# Side-chain swaps in a minibinder against a DUF4296 protein

The target is a DUF4296 domain-containing protein from Bacteroidota.

Target sequence: MNRTDKLMTKQTVIYNFRKCFKLNIILSFGLIFLMTSCFYSGKYFASYTVQNKQTDKNAKVISIDFLNQLADKNSLTKDSKFDGIDTLGFYGQPYHYFKFWFEQIDSNTIVKLDYYGVYGSRKNQPYRDLFSELNDFMKTNFIIIEQDIKEENNAKKKEK

Starting binder: MSFEEILEELSELIQALLALEELREDVKNSGDGWGSDGAEEMLEEMEERLMEDMEEFLEEVFQ

The two are predicted to dock like this:
């Protein structure tokens, strides 16, 4: 038999929240100190200057096809605001964002990625496998003229 | 949700918000992306998702 205490528990939680408002100033400061010691963020930036191994294939088209497949594999959600242009945006759960775009300079195609991610201690891990697969794809399918990769992860951030 | 579970979820949401604000400050001061003009827009999308999670949490607590 379900207890009526479940409904009363909701009302008790609301009452306790309001009751404790004046008393929570000290608890809020303590909670803030605890939280500043337990958060994570990640950044990943990649730039690949490539040439197609075959002149009849478009490096951008091949890359876009792969990136959409890679996003699906990693359960990313496509950002529709980039529909119809040469930029791809994807969301990852819970607070991750990926932006891919392309530049063409003569025979060279530049494929760029920006990634930012924020997660707590119980959230999903960084997308290391995604970045590794992207790198393998670029090296397997293209002639790499130049690449630049920057990665920063902040497992704990208390001060800048 | 128990009171302990409420505090834990609130703690995680606030930690995520603080991490996002620190990340936003890093982007503002350094420009870490490869010529990306959309770094602030990327962070705004992440904040919207975080705010949606906060709203959903508050609805669960105060239903």

Every structure and binding outcome here is computed, not measured.

## Leucine 13 to phenylalanine and leucine 43 to lysine

Binder Leu13, in the first helix, grazes target Tyr95; binder Leu43, in the second, rests against target Tyr116. This design's interface is predicted to be far weaker than that of the starting binder, which remains the current lead. No reliable pose emerges. Burying a charge or adding bulk could be costly, but the swaps cannot be separated.

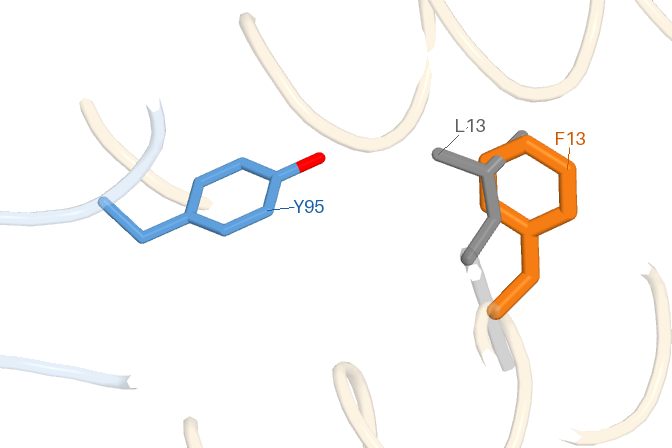
Leucine 13 to phenylalanine near target Tyr95, with the old side chain gray, the new one orange and the target blue. In every panel, a dashed line is a polar contact in that particular model; the text goes by what most predictions agree on, which may be fewer bonds.

## Aspartate 32 to tryptophan

In the binder's loop, Asp32 touches target Phe45 and forms a salt bridge with Lys43, near the like-charged Glu152. The binder bearing tryptophan is expected to hold about as well as the current lead. The ring meets target Lys43, Phe45 and Lys150, perhaps repaying the lost bridge with packing and less repulsion.

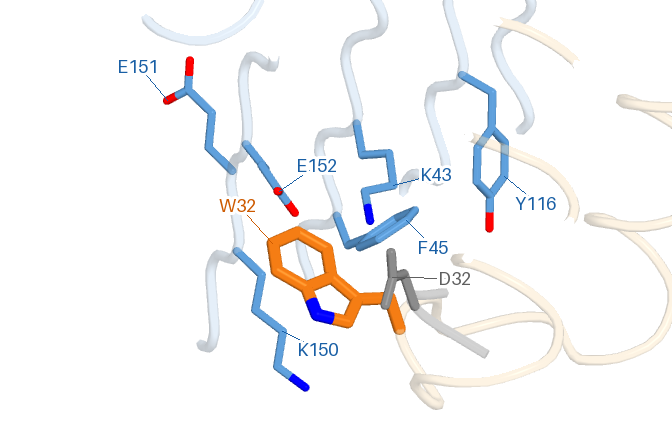
Aspartate 32 to tryptophan beside target Lys43, Phe45 and Lys150.

## Glutamate 45 to tyrosine

Binder Glu45, in the second helix, pairs with target Lys81, hydrogen-bonds to Tyr91 and touches Tyr97, close to the acidic Asp79. All told, the tyrosine design is predicted to bind more weakly. It packs against target Tyr91 and Tyr97 but loses both polar links, and binder Trp34 loses its backbone hydrogen bonds. Packing alone seems insufficient at this charged site.

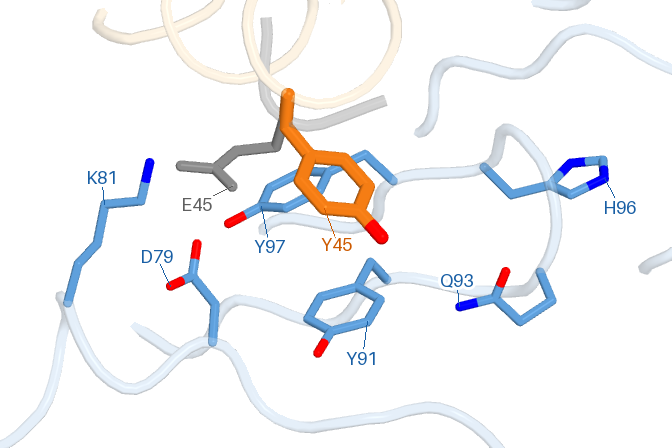
Glutamate 45 to tyrosine among target Asp79, Lys81, Tyr91 and Tyr97.

## Methionine 46 to phenylalanine and phenylalanine 62 to tyrosine

In the binder's second helix, Met46 nestles among target Tyr95, Tyr97, Tyr116 and Gly117, while Phe62 touches target Phe17. Adding both swaps should weaken predicted binding. The pose becomes uncertain. A rigid ring might crowd the tyrosines, though neither swap is tested alone.

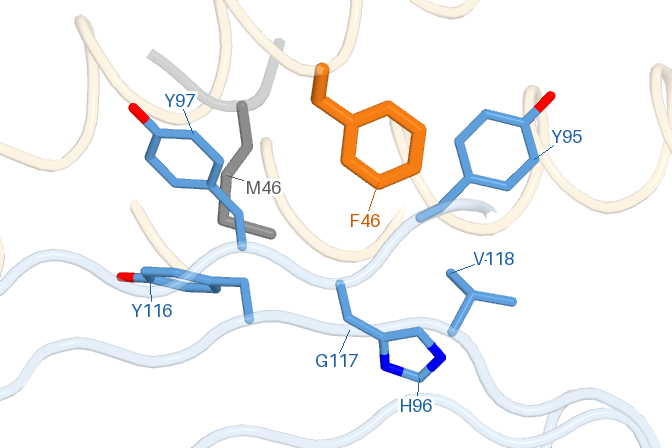
Methionine 46 to phenylalanine among target Tyr95, Tyr97 and Tyr116.

## Leucine 43 to isoleucine

Binder Leu43 leans on target Tyr116. With isoleucine, the modelled interface is about as strong as before. The contact survives, suggesting that either hydrophobic shape can cover the ring.

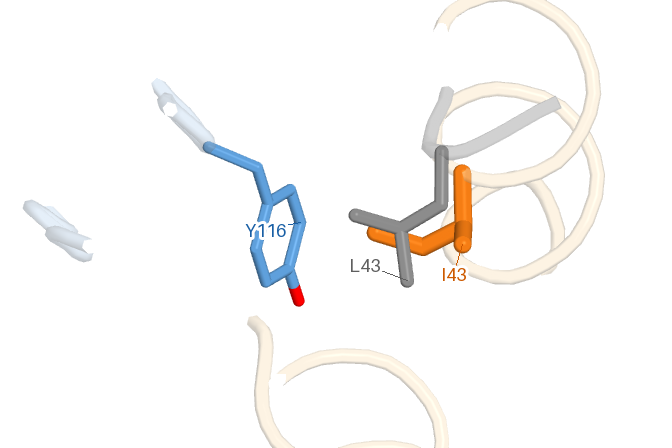
Leucine 43 to isoleucine beside target Tyr116.

## Isoleucine 14 to serine and phenylalanine 62 to tyrosine

Binder Ile14, in the first helix, has no lasting partner, and binder Phe62 touches target Phe17. The design bearing both swaps is predicted to match the current lead. The pose shifts: the serine brushes target Ile25 and the tyrosine makes no stable contact. Hydrogen bonds lost by binder Trp34 may be offset by new ones to target Asp114 and Tyr97.

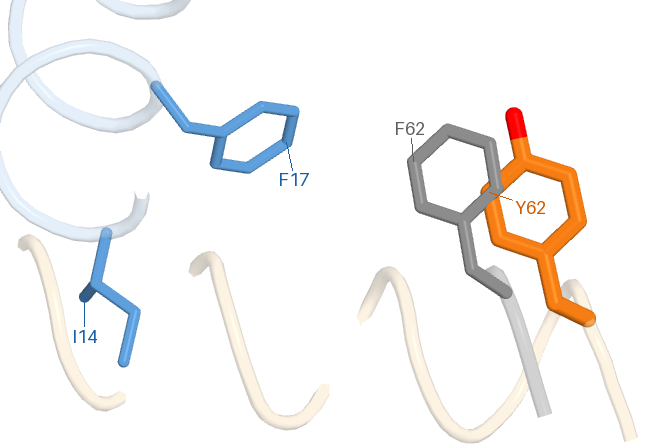
Phenylalanine 62 to tyrosine near target Ile14 and Phe17.

## Glutamate 45 to arginine

Binder Glu45 sits between an attractive target charge, Lys81, and a repulsive one, Asp79. Overall, the arginine design is predicted to bind more strongly, and it becomes the current lead. Arginine bridges to target Asp79, keeps the hydrogen bond to Tyr91 and packs along Lys81, Tyr91 and Tyr97. Although Lys81 is now a like charge, the long side chain probably wins by combining packing with the polar links that tyrosine lacks.

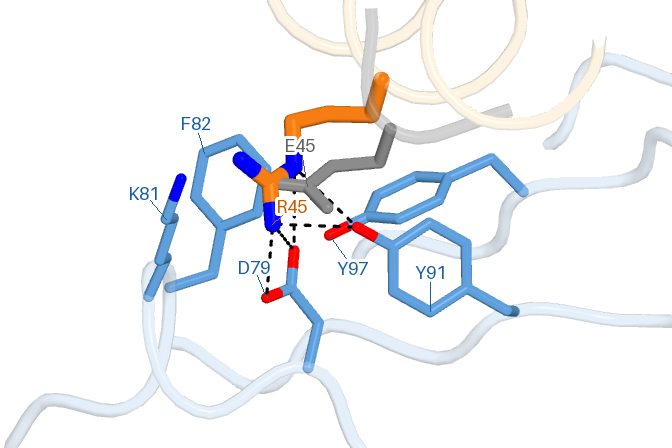
Glutamate 45 to arginine among target Asp79, Lys81, Tyr91 and Tyr97.

## Phenylalanine 62 to methionine

In the current lead, binder Phe62 lies against target Lys19, Lys22 and Leu23. Methionine should leave predicted binding much the same. Only a backbone hydrogen bond to target Lys19 appears here, so the ring's packing seems dispensable.

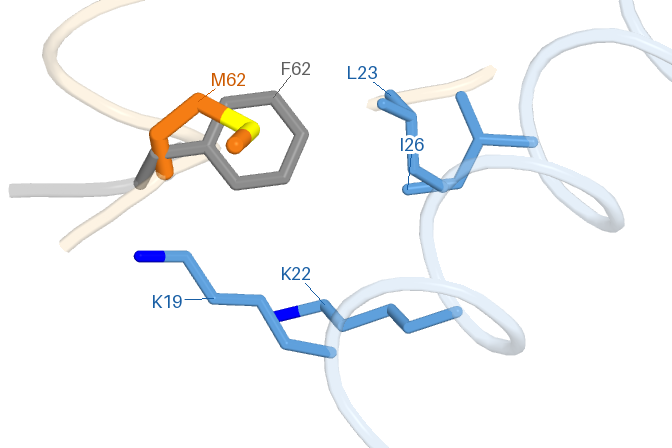
Phenylalanine 62 to methionine near target Lys19, Lys22 and Leu23.

## Leucine 50 to methionine and phenylalanine 62 to tyrosine

Binder Leu50, in the second helix, touches target Tyr95, while binder Phe62 meets target Lys19, Lys22 and Leu23. This design's computed interface is about equally strong. Methionine keeps Tyr95 and reaches target Val118, which binder Leu20 releases; the tyrosine finds no regular partner. Packing appears merely redistributed.

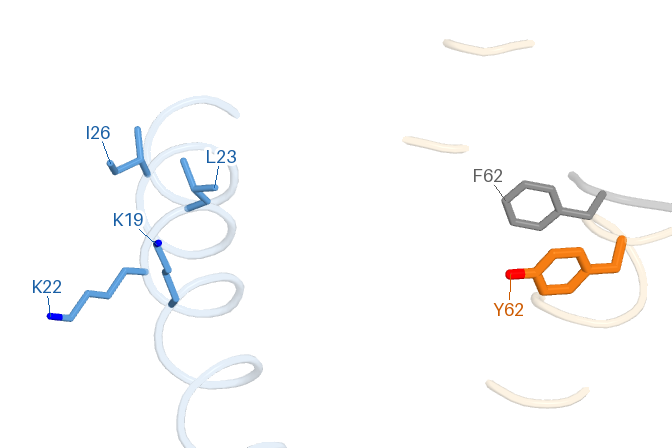
Phenylalanine 62 to tyrosine near target Lys19, Lys22 and Leu23.

## Methionine 46 to isoleucine

Binder Met46 now contacts target Tyr97, Tyr116 and Gly117. The binder bearing isoleucine is predicted to hold better than the current lead and replaces it, retaining Arg45. Isoleucine gives up Gly117 but touches target Tyr95 alongside Tyr97 and Tyr116. A compact, branched side chain may fit this aromatic cluster better than flexible methionine or bulky phenylalanine.

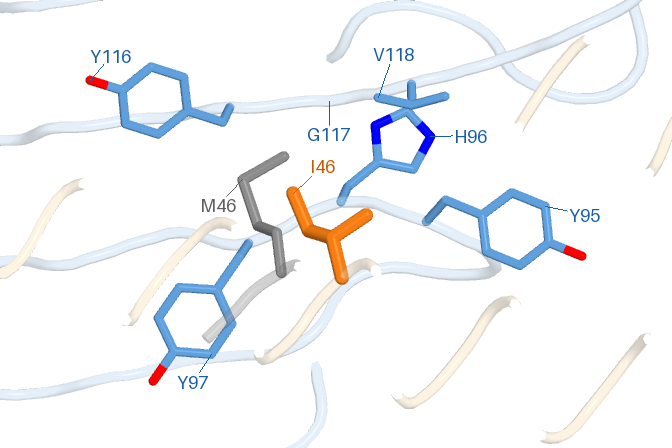
Methionine 46 to isoleucine among target Tyr95, Tyr97 and Tyr116.

## Alanine 19 to valine

Binder Ala19, in the first helix, faces target Phe39 and Val118. On balance, the valine design is expected to bind no differently. It also reaches target Tyr40 and Ser41, but valine's poorer fit to helical geometry may cancel the added packing.

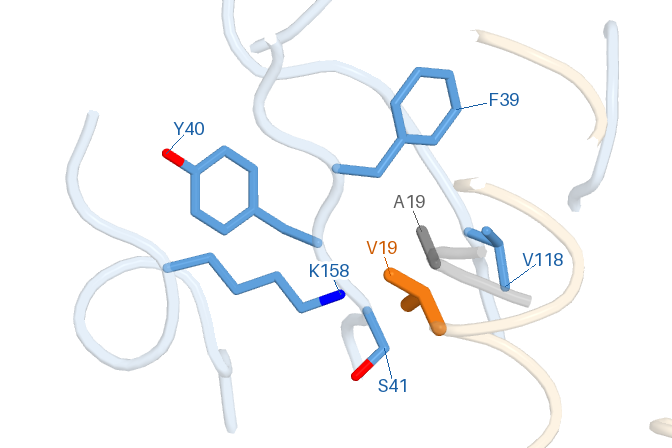
Alanine 19 to valine beside target Phe39, Tyr40, Ser41 and Val118.

## Glutamine 15 to glutamate

Binder Gln15, also in the first helix, rests on target Phe39. Adding a charge here should make little difference to predicted binding. Glutamate instead touches target Ser37 and Gly120 and hydrogen-bonds to the Ser121 backbone, apparently an even trade.

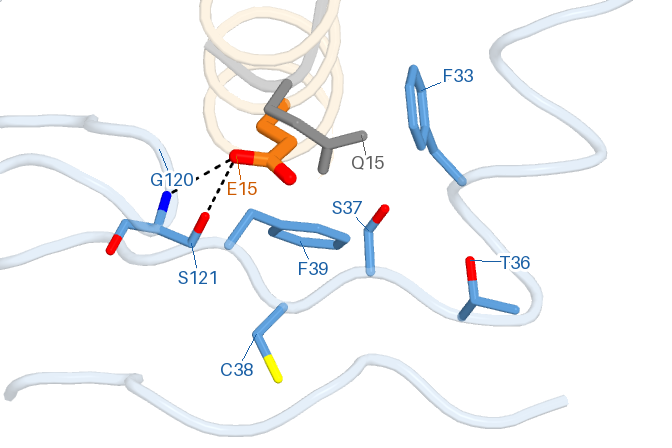
Glutamine 15 to glutamate near target Ser37, Phe39, Gly120 and Ser121.

## Glutamine 15 to serine and glutamate 41 to serine

Binder Gln15 touches target Phe39, and binder Glu41, in the second helix, pairs with target Lys81. With both serines, the modelled interface holds about equally well. Binder Ser15 still reaches Phe39, while binder Ser41 loses the salt bridge, which therefore seems inessential in this combination.

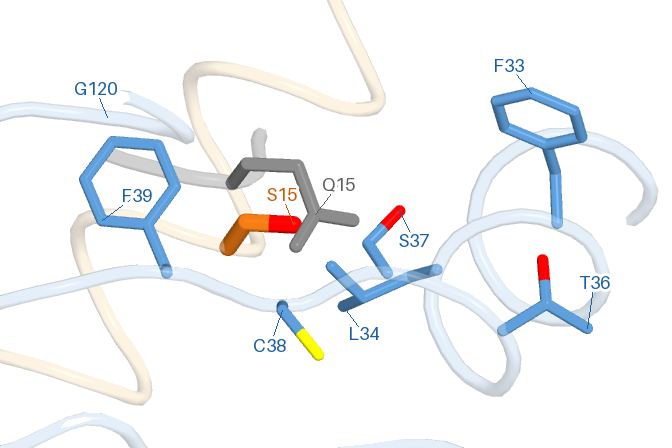
Glutamine 15 to serine near target Leu34, Ser37 and Phe39.

## Glutamate 9 to aspartate and leucine 17 to glutamate

In the binder's first helix, Glu9 pairs with target Lys123, and Leu17 has no consistent partner. The design bearing both swaps is predicted to hold as well as the current lead. Neither new residue engages the target steadily, suggesting that both positions are peripheral.

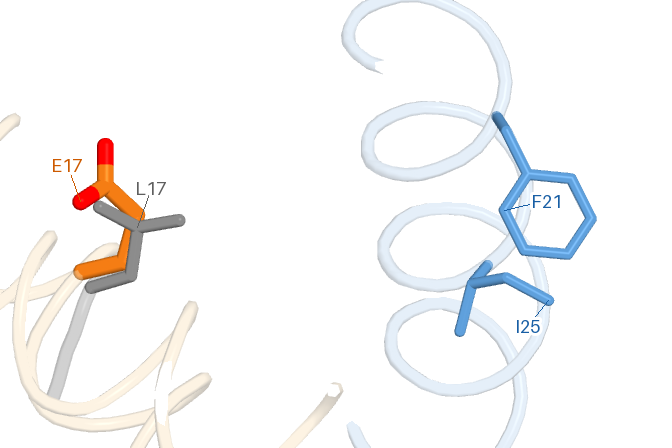
Leucine 17 to glutamate near target Phe21 and Ile25.

## Glutamate 12 to leucine

Binder Glu12, in the first helix, lies against target Lys123. All told, the leucine design has about the same predicted strength. Leucine meets target Phe39, as does binder Ala16, while binder Leu18 leaves it. The ring may simply be exchanging partners.

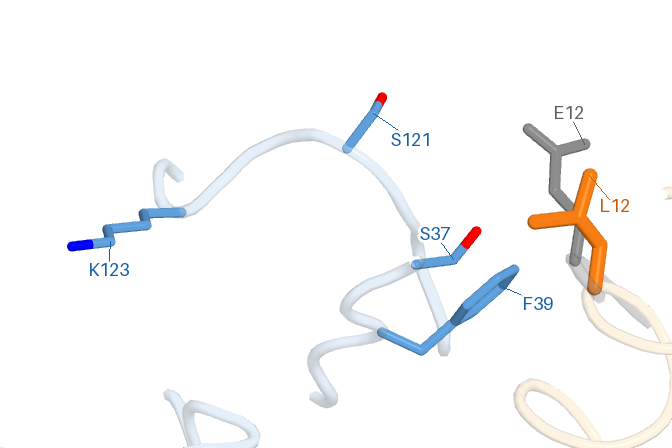
Glutamate 12 to leucine near target Phe39 and Lys123.

## Aspartate 26 to tryptophan

Late in the first helix, binder Asp26 forms a salt bridge with target Lys157. Tryptophan should leave computed binding roughly unchanged. It spreads over target Lys43, Glu152, Asn153 and Asn154, polar surroundings that probably offer a large ring little reward.

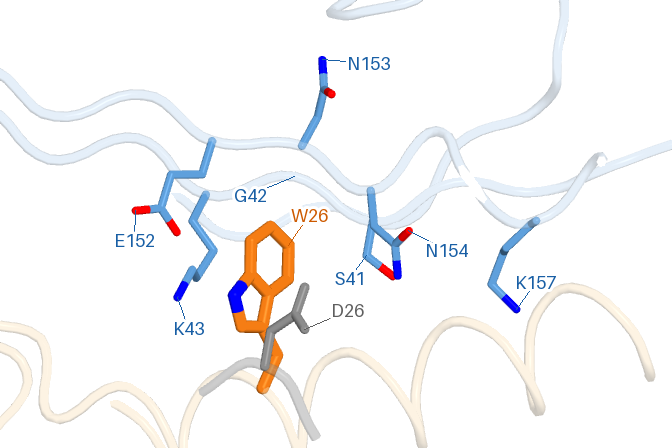
Aspartate 26 to tryptophan near target Lys43, Glu152 and Lys157.

## Glutamate 12 to leucine and leucine 50 to phenylalanine

Binder Glu12 touches target Lys123, and binder Leu50 touches target Tyr95. For this design, the predicted interface is about as strong as the current lead's. Leucine again meets target Phe39, and phenylalanine keeps Tyr95 without finding another partner, so its extra bulk seems unused.

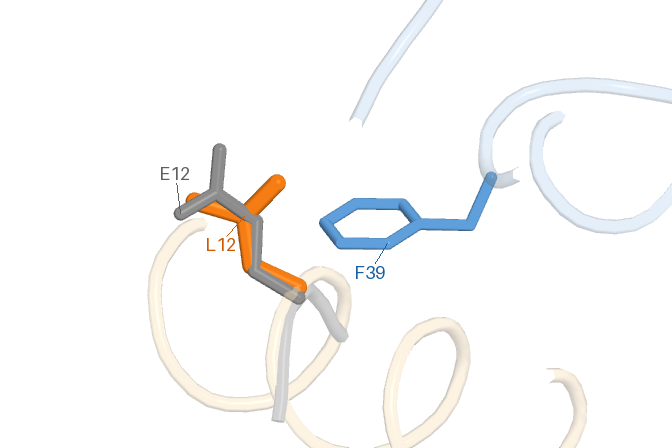
Glutamate 12 to leucine beside target Phe39, with the old binder laid onto the new pose.

## Tryptophan 34 to lysine

In the binder's loop, Trp34 packs against target Phe45, Asp148 and Lys150. The binder bearing lysine is expected to hold about as well as the current lead. Lysine makes no lasting contact, while binder Glu12 gains a hydrogen bond to the target's Gly120 backbone. The contacts do not readily explain why losing the ring costs so little.

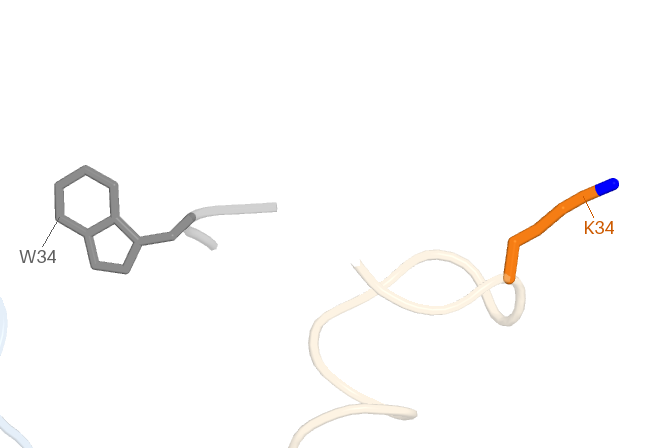
Tryptophan 34 to lysine, with the old binder laid onto the new pose and no target residue close enough to draw.

## Leucine 18 to lysine and tryptophan 34 to phenylalanine

Binder Leu18, in the first helix, touches target Phe39; binder Trp34 meets target Phe45, Asp148 and Lys150. Taken together, the swaps are predicted to strengthen binding, and this design becomes the current lead. Phenylalanine keeps the old partners, adds target Ala46, Ser47 and Trp101, and hydrogen-bonds through its backbone to Asp114. Lysine has no regular partner, and binder Glu12 and Ala16 take up target Phe39. The smaller ring may seat better, or lysine may help reposition the helix; neither swap can be credited alone.

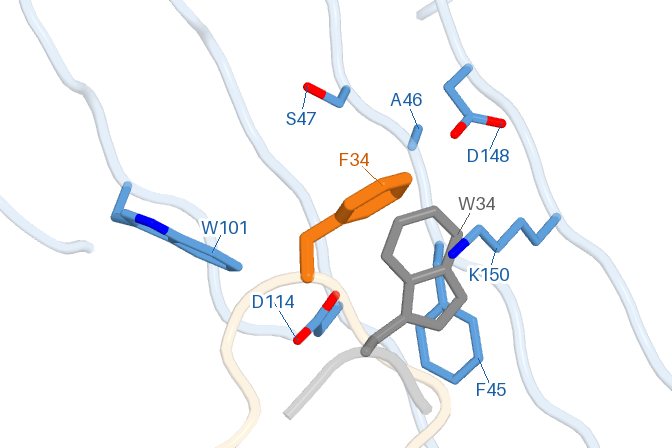
Tryptophan 34 to phenylalanine among target Phe45, Trp101, Asp114 and Lys150.

## The resulting binder

The best design carries leucine 18 to lysine, tryptophan 34 to phenylalanine, glutamate 45 to arginine and methionine 46 to isoleucine. It is predicted to bind far better than the starting binder, with a confidently modelled interface.

Final binder: MSFEEILEELSELIQALKALEELREDVKNSGDGFGSDGAEEMLERIEERLMEDMEEFLEEVFQ

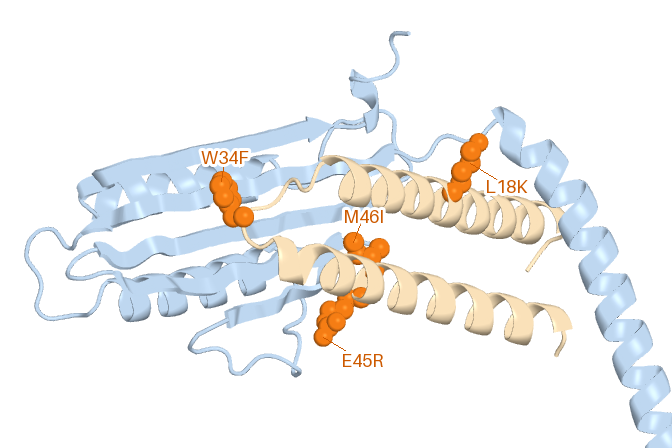
The whole final complex, with the target pale blue, the binder pale orange and the changed side chains as orange spheres.

## What this target asks of a binder

The predictions favor hydrophobic cover for target Tyr95, Tyr97 and Tyr116, supplied by binder Met42, Leu43, Ile46 and Leu50. Isoleucine is preferred at position 46, while 43 accepts leucine or isoleucine. At binder position 45 they favor arginine, which pairs with target Asp79 while lying along the neighboring tyrosines.

In the first helix, small binder residues Ala16 and Ala19 face target Phe39, and Leu23 and Val27 add cover for target Tyr116. In the loop, the favored design sets binder Phe34 against target Phe45 and Trp101, accompanied by binder Lys18 in the helix. Binder positions 12, 15, 26, 32 and 62 tolerate the alternatives tried without a clear predicted gain.

The predictions argue against tyrosine at binder position 45. They also suggest caution with lysine at 43 and phenylalanine at 46, though each appears only alongside another swap. Extra bulk or additional contacts alone do not reliably improve predicted binding.